# Recognition of a YbjN domain protein by a designed nanobody

Target, a bacterial YbjN domain-containing protein: MVTREDIQSFIDRLDGMVQEVEEVQPGLWLIQTSESAEVVVHFNPSVVVLRVRVMEPPADESRRRELYRELLELNASDLVHGSYGLEGDHVVLTDALELESLDFSEFQASFDSILLALASHMGALAPYRER

Starting nanobody: QVQLQESGGGLVQPGGSLRLSCAASGRIDDDYTVSWFRQAPGKEREFVAVAIFWLGRVFYADSVQGRFTVSRDDAKNTVYLQMNSLKPEDTAVYYCAIRRRASSGRPATYWGQGTQVTVSS

Structure prediction before any mutation:
Amino acid sequence: MVTREDIQSFIDRLDGMVQEVEEVQPGLWLIQTSESAEVVVHFNPSVVVLRVRVMEPPADESRRRELYRELLELNASDLVHGSYGLEGDHVVLTDALELESLDFSEFQASFDSILLALASHMGALAPYRER
Amino acid sequence: QVQLQESGGGLVQPGGSLRLSCAASGRIDDDYTVSWFRQAPGKEREFVAVAIFWLGRVFYADSVQGRFTVSRDDAKNTVYLQMNSLKPEDTAVYYCAIRRRASSGRPATYWGQGTQVTVSS
């Protein structure tokens, strides 16, 4: 079973992609990437969860509906790891990794994939960032 | 650049409640995380809670889970720490800290001055 210390080690090995890391309490890391993305890594019983900030939905109901359809389509057709979802008032990209037998290459693949997805979807989501 | 001022501390009996305030001189938007720490005499500073506003989540230290609650009033640029069911071991100076996403990669953490909470009979 992968431990909190193992996850710390995985984060340390993400060298060139990570600008700053703060473990605000055991098992909760706030990460700023070199490309200014913010990632929260949370160690839980049996899983580690990665969460990336995406955007706040537009205030207009029609535009929100269009956004949510776009996000669901991206979830179904384009995401290799994780899925878009809503957390409070924000769109968040989330991936959960089972701790049993998790290794660095799997952790890195998730981390890299969700950040690449966010970057590559920037154009598709841009129309919805205006309020 | 952002100045923080804590208030609301004081003397309270075990089982009592206090609400601490952390007032900011500028807008606290969703790009910030706001943390509460505490430090008892002769001890190291201890994490209490962190609010990650863009995630809509607050994470608490195990020792305060279920008793303390963080909330925000955007109109007043103020974050609150509601402390219920207080115990003598909660006695400490409480600090708020705000961390802003660094656009240039520089860390930008701002601390308040602290407010004393004393839980005693």
């Amino acid at each position: 079973m992968v431990t909190r210390e193992d996850i710390q080690s995985f984060i340390d090995r993400l060298d060139g992609m990570v600008q700053e890391v703060e473990e605000v309490q055991p098992g909760l890391w706030l990460i700023q990437t070199s490309e200014s993305a913010e990632v929260v890594v949370h160690f839980n019983p049996s899983v580690v969860v990665l969460r990336v900030r995406v955007m706040e939905p537009p205030a207009d109901e029609s535009r929100r509906r269009e956004l949510y359809r776009e996000l669901l389509e991206l979830n179904a057709s384009d995401l290799v790891h994780g899925s878009y979802g809503l957390e409070g008032d924000h769109v968040v990209l989330t991936d959960a990794l089972e701790l049993e037998s998790l290794d660095f290459s799997e952790f890195q693949a998730s981390f890299d994939s969700i950040l690449l997805a966010l970057a590559s979807h920037m154009g598709a989501l841009a129309p919805y960032r205006e309020r | 650049q952002v100045q923080l001022q804590e208030s609301g501390g004081g003397l309270v009996q075990p089982g009592g409640s206090l609400r601490l305030s952390c007032a900011a001189s500028g807008r606290i938007d969703d790009d910030y995380t706001v943390s509460w720490f505490r430090q008892a005499p002769g001890k190291e500073r201890e994490f209490v809670a962190v609010a990650i506003f863009w995630l809509g989540r607050v994470f608490y230290a195990d020792s305060v889970q279920g008793r303390f609650t963080v909330s925000r009033d955007d109109a007043k640029n103020t974050v609150y720490l509601q402390m219920n069911s207080l115990k003598p071991e909660d006695t400490a100076v409480y600090y708020c800290a705000i961390r802003r996403r660094a656009s240039s990669g520089r860390p930008a953490t701002y601390w308040g001055q602290g407010t004393q909470v004393t839980v005693s009979s």

The site lay mainly on the target's strands, where hydrophobic L28, L30, V40 and V92 sat among acidic E20, E22, E38 and E87 and basic R51 and R53. The nanobody's CDR2 covered the hydrophobic patch with I52, W54, L55 and F59, CDR1 reached the target's R53 and H90, and CDR3 faced its E20 and E22. Numbering is sequential along each chain.

All structures and effects on binding were computed predictions, not measurements. Each mutant was built from, and compared with, the best design so far, called the working design.

## The CDR3 arginines and the CDR2 leucine

The first mutant, R99→W, replaced a CDR3 arginine that formed salt bridges with the target's E20 and E22. It was predicted to diminish binding greatly. The model could not place the mutant reliably, so its contacts were unknown, but a bulky, neutral indole probably made a poor partner for those carboxylates.

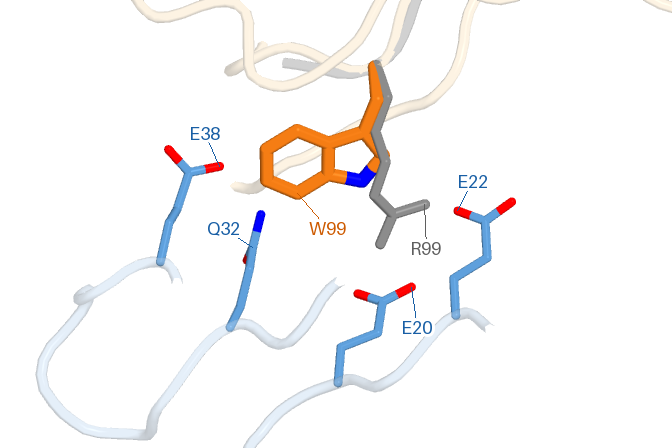
R99→W on the earlier pose, with the old side chain gray, the new one orange and target E20, E22, Q32 and E38 blue. Only one of the repeated predictions is pictured each time, with dashes for its possible hydrogen bonds; the discussion ignores those that don't recur across predictions.

L55→K came together with R101→K. In CDR2, L55 rested against the target's V40, R51, E87 and V92, while R101 in CDR3 hydrogen-bonded to the backbone of target S36. The pair was much less likely to bind, by the model. No dependable arrangement emerged. A charge beside the target's valines may have been costly, though either lysine could have contributed.

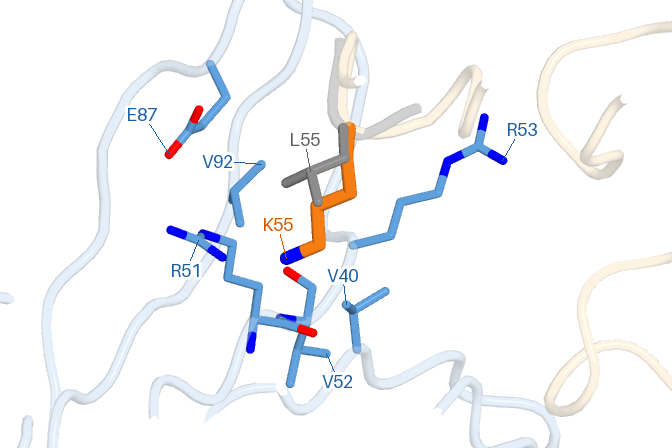
L55→K on the earlier pose, among target V40, R51, E87 and V92.

L55→A shortened the same leucine, with no other change. This was predicted to diminish binding sharply, and the nanobody's position became uncertain. A methyl group presumably could not fill the space between the target's valines and the stem of its R51.

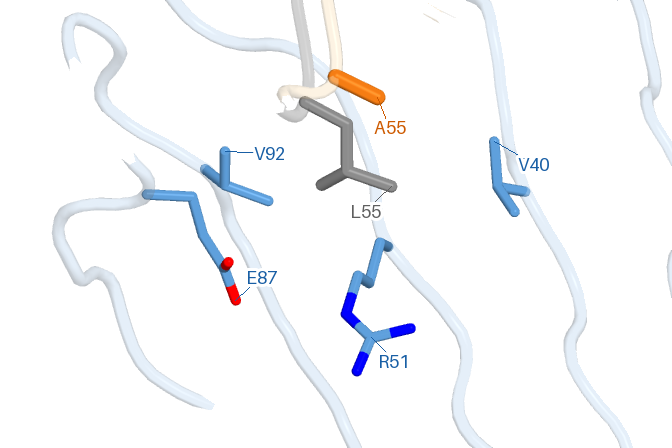
L55→A on the earlier pose, with target V40, R51, E87 and V92.

R99→H put an imidazole in place of the arginine paired with target E20 and E22. The mutant was less likely to bind, by the model, and had no well-defined placement. Histidine is shorter and mostly uncharged, so it probably could not sustain the salt bridges. The starting nanobody remained the working design.

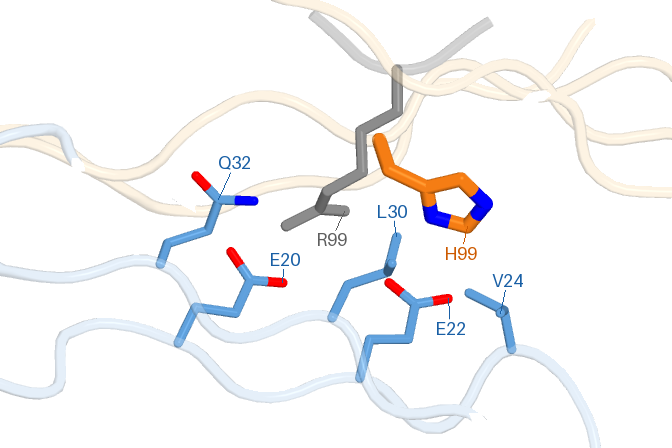
R99→H near target E20, E22, L30 and Q32.

## CDR3 along the acidic edge

P107→V changed a CDR3 proline that lay against the target's E20. The mutation was predicted to boost binding and entered the working design. Valine kept that contact, while binder R101 came to rest on target Q32 and binder R99 lost its salt bridge to E20. These shifts did not clearly explain the gain, though release from proline's backbone constraint may have helped.

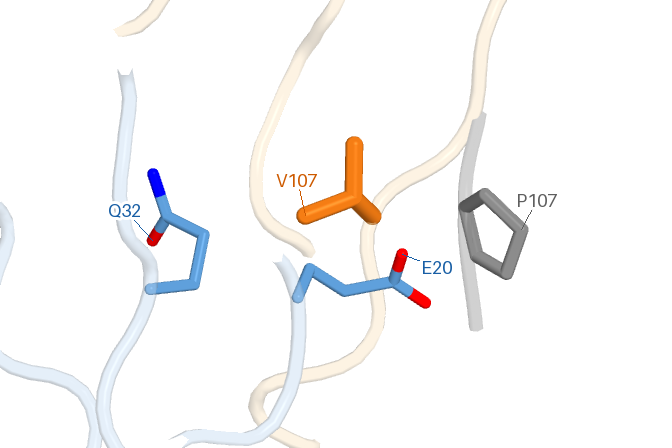
P107→V beside target E20 and Q32.

The next mutant combined R99→D, at the arginine still paired with target E22, and V107→A, at the valine touching target E20. Binding was predicted to diminish greatly, and the model settled on no clear complex. Aspartate would likely be repelled by the glutamates, but its effect could not be separated from that of trimming the valine.

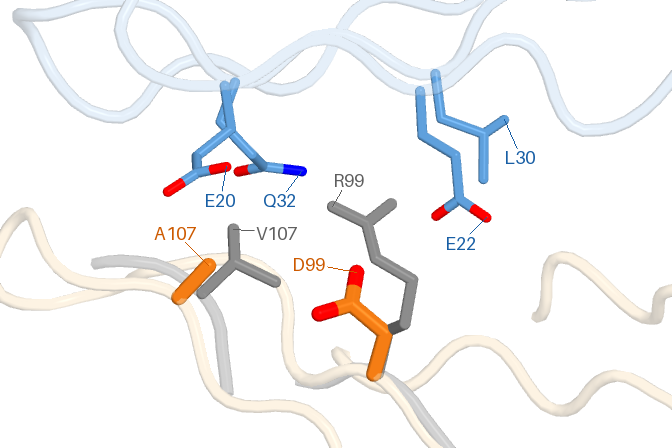
R99→D and V107→A on the earlier pose, with target E20, E22, L30 and Q32.

R101→P removed an arginine that now touched the target's Q32 and S36, formed a salt bridge with its E38 and lay near its like-charged R53. Predicted binding was essentially unchanged, and the mutation was not kept. Proline only grazed Q32, but target E38 gained a salt bridge from binder R99 and a hydrogen bond from binder W54, which plausibly offset the loss.

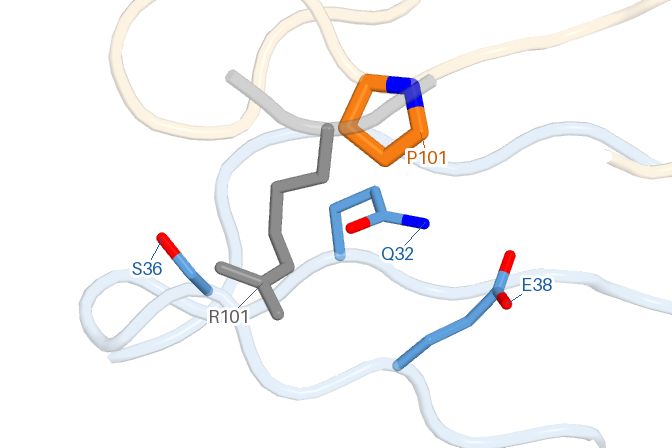
R101→P with target Q32, S36 and E38.

T109→H altered a CDR3 threonine that had no consistent contact with the target. By the model, this mutant was more likely to bind, and it became the working design. Histidine hydrogen-bonded to target E22, against which binder R99 no longer packed closely. The longer side chain probably helped by bringing a donor within reach of the carboxylate.

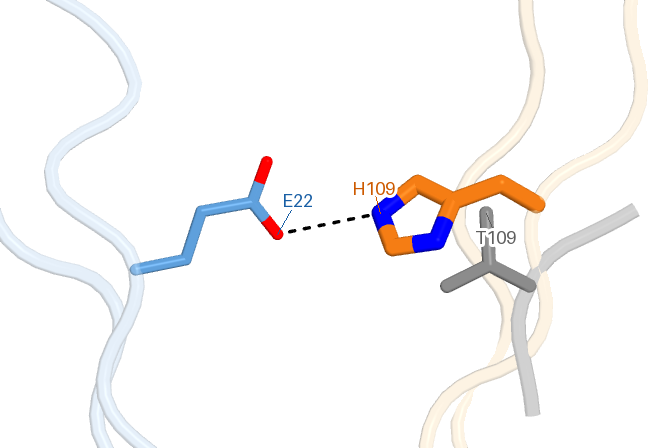
T109→H beside target E22.

## CDR2 over the strands

R57→E was paired with R101→P. In CDR2, R57 formed a salt bridge with target E87 but pressed against the positive R51, while binder R101 contacted target Q32 and E38. The pair was predicted to boost binding, and both mutations were carried forward.

Binder E57 formed a salt bridge with target R51, at the price of lying near E87. P101 made no lasting contact, binder R99 picked up target E38, and binder D31 lost its salt bridge to target R53. Since R101→P alone had been neutral earlier, the charge reversal was the likelier source of the gain, suggesting that R51 was the more useful partner.

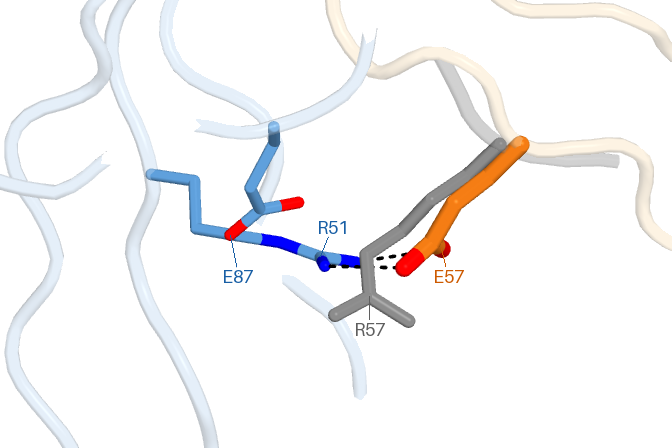
R57→E with target R51 and E87.

I52→L exchanged a CDR2 isoleucine, seated on the target's V40, for its isomer. The mutant was far less likely to bind, by the model. Leucine touched both V40 and L30 of the target, but binder W54 lost its hydrogen bond to target E38, and binder L55 shifted from target V40 toward E87. Moving the branch point may have unsettled these neighbors, although the contacts hardly accounted for so large an effect.

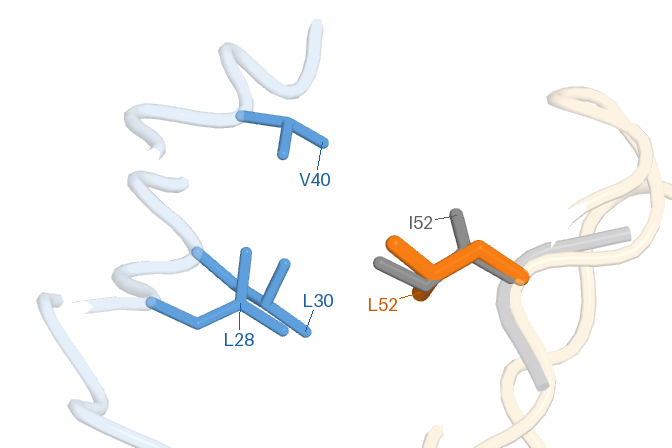
I52→L against target L28, L30 and V40.

## The tip and base of CDR3

S104→N changed a serine that only brushed the target's Q19. It was predicted to leave binding about the same, and the working design kept serine. Asparagine approached Q19 just as loosely, as might be expected at the rim of an interface.

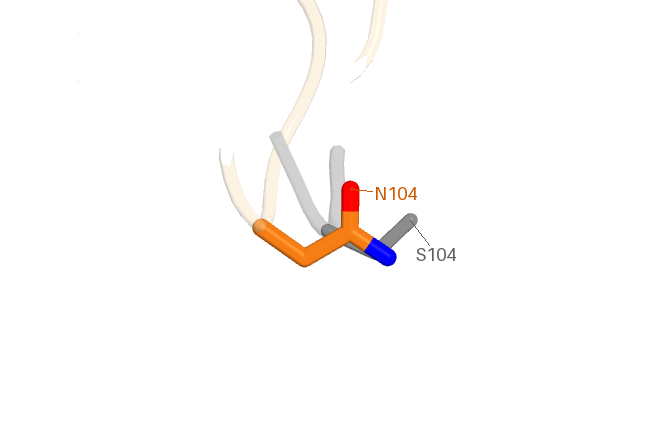
S104→N, with no target residue close enough to be drawn.

R99→G and S104→D changed that rim serine along with the arginine, which now bridged target E22 and E38 and leaned on target L30. Together they were predicted to diminish binding severely. The nanobody shifted: G99 scarcely reached target E38, D104 skimmed target M122 and R129, and packing against target Q25, L30 and H90 was lost. Removing the arginine was the probable cause, given the single mutations at 99, though the added negative charge may have contributed.

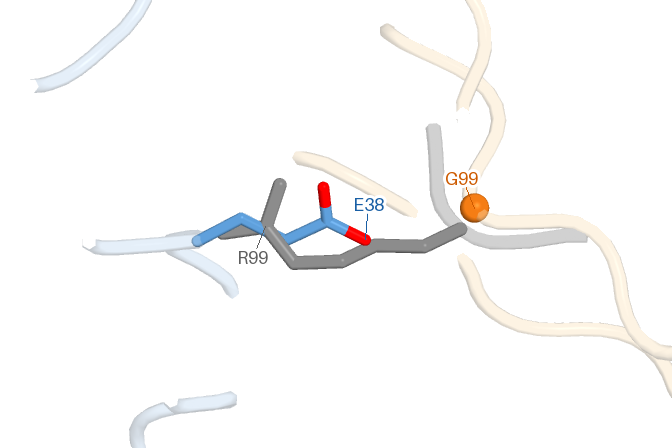
R99→G near target E38, with the old binder laid onto the new pose.

## The hydrophobic patch

L55→W was combined with F59→H. The leucine lay against the target's V40, R51 and V92, and the phenylalanine against its L28 and H42. This mutant was less likely to bind, by the model. W55 reached target H42 and hydrogen-bonded to E87 but left V92, H59 retained only target L28, and binder E57 lost its salt bridge. The indole may have crowded the loop, or the more polar histidine may have covered the patch less well.

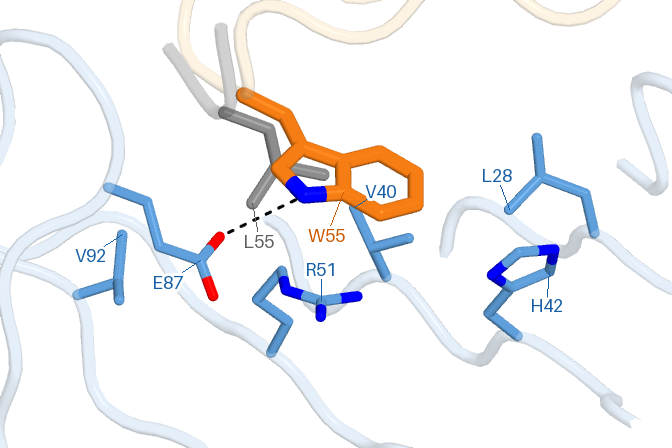
L55→W among target V40, H42, R51, E87 and V92.

L55→V and F59→Y altered the same packing residues, shortening one and adding a hydroxyl to the other. They were predicted to diminish binding. Tyrosine preserved the contacts with target L28 and H42, whereas valine kept target R51 but lost V40 and V92. That pointed to insufficient reach at 55, without excluding a cost from the hydroxyl.

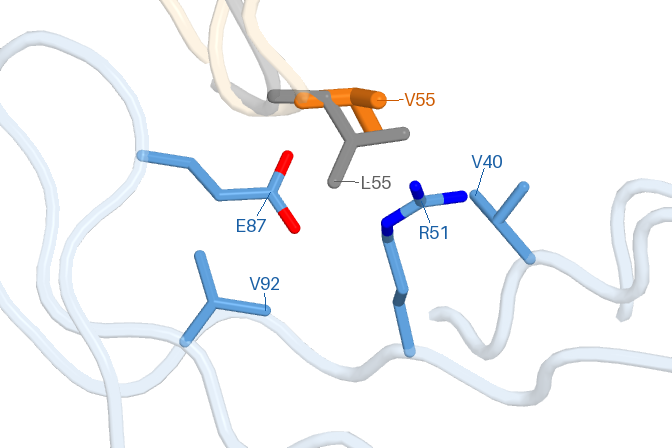
L55→V with target V40, R51, E87 and V92.

V50→D, F59→I and G105→E were made together. Binder V50 lightly touched target V24 and L28, F59 covered target L28 and H42, and G105 skirted target Q19, E20 and Q32. The mutant was predicted to be much less likely to bind and could not be positioned reliably. Carboxylates beside hydrophobic or acidic surfaces and the loss of an aromatic ring were all plausible causes.

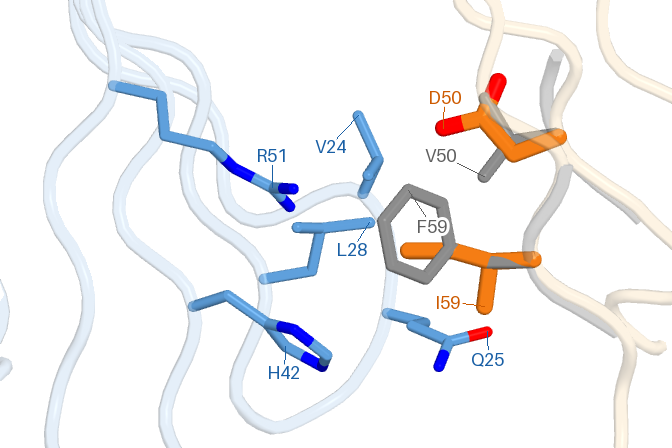
F59→I and V50→D on the earlier pose, with target V24, L28 and H42.

## The CDR2 turn and the rim near target S36

F53→L, A102→L and S104→N involved peripheral binder residues: F53 and A102 had no persistent target contact, and S104 grazed target Q19. The combination was predicted to boost binding and became the working design. L53 stayed clear of the target, while L102 and N104 merely brushed its S36 and Q19, respectively. Elsewhere, binder I52 regained target L30, and binder S103 formed a backbone hydrogen bond to target S36. The benefit was probably indirect, through loop shape, and could not be assigned to one mutation, although S104→N alone had been neutral.

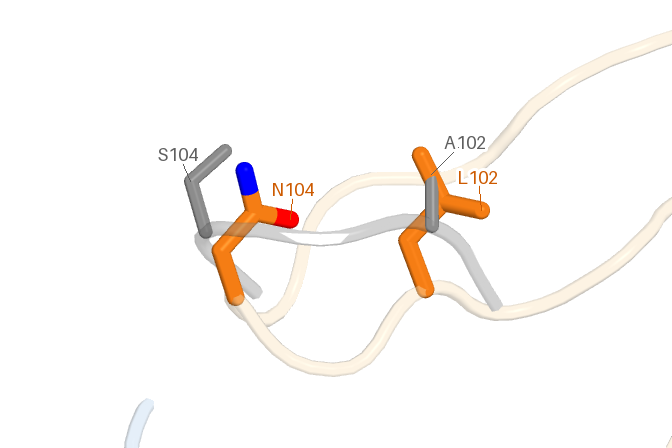
S104→N and A102→L, with no target residue close enough to be drawn.

L55→E and S103→N replaced the leucine now resting on target R51 and E87 and the serine bonded to target S36. Binding was predicted to diminish greatly, and no trustworthy complex resulted. Glutamate may have been repelled by target E87 and binder E57 while sacrificing nonpolar packing, but the asparagine's share remained unknown.

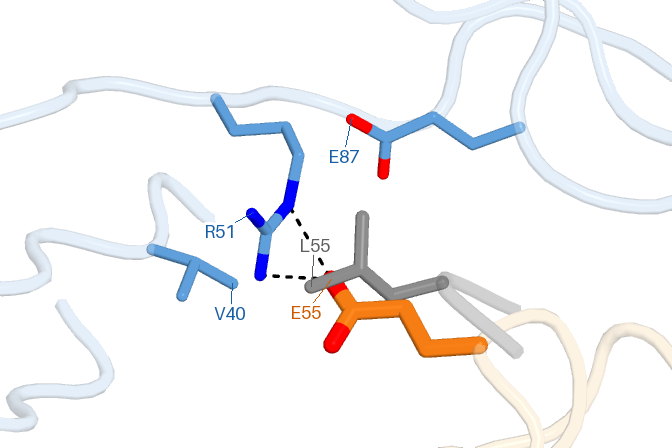
L55→E with target V40, R51 and E87.

## The interface as a whole

The best design overall carried F53→L, R57→E, R101→P, A102→L, S104→N, P107→V and T109→H. By the model, it was far more likely to bind than the starting nanobody, and its interface was predicted with confidence.

Final nanobody: QVQLQESGGGLVQPGGSLRLSCAASGRIDDDYTVSWFRQAPGKEREFVAVAILWLGEVFYADSVQGRFTVSRDDAKNTVYLQMNSLKPEDTAVYYCAIRRPLSNGRVAHYWGQGTQVTVSS

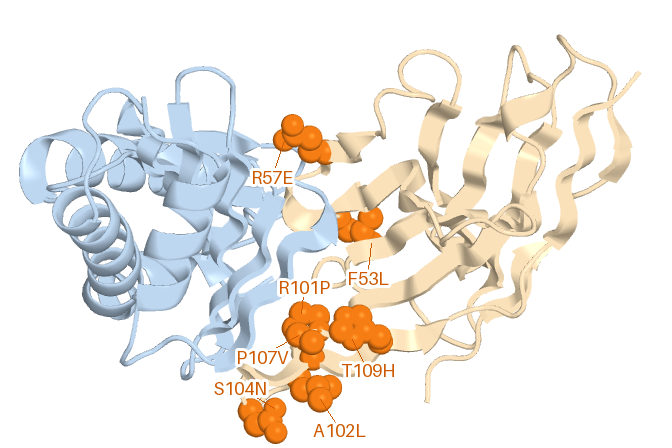
The final complex, with the target pale blue, the binder pale orange and side chains that differ from the start as orange spheres.

The predictions favored a closely fitted hydrophobic CDR2 on the target's strands: isoleucine at 52 over target L28, L30 and V40, and leucine at 55 against target R51 and E87. Phenylalanine at 59 suited target L28 and H42, though it was only varied alongside other positions. Binder W54, never mutated, spread across target V40, R51, V52, R53, H90 and V92.

Around that core they favored polar complementarity: arginine at 99 for target E22 and E38, histidine at 109 for E22, and probably glutamate at 57 for target R51. Valine was preferred to proline at 107, where it finally lay against target Q32, and positions 101 and 104 tolerated some change.

The predictions argued against replacing the arginine at 99, altering the branching at 52 or shortening the leucine at 55. Less directly, they also disfavored bulk or charge at 55 and new acidic residues facing the target's hydrophobic patch or acidic edge.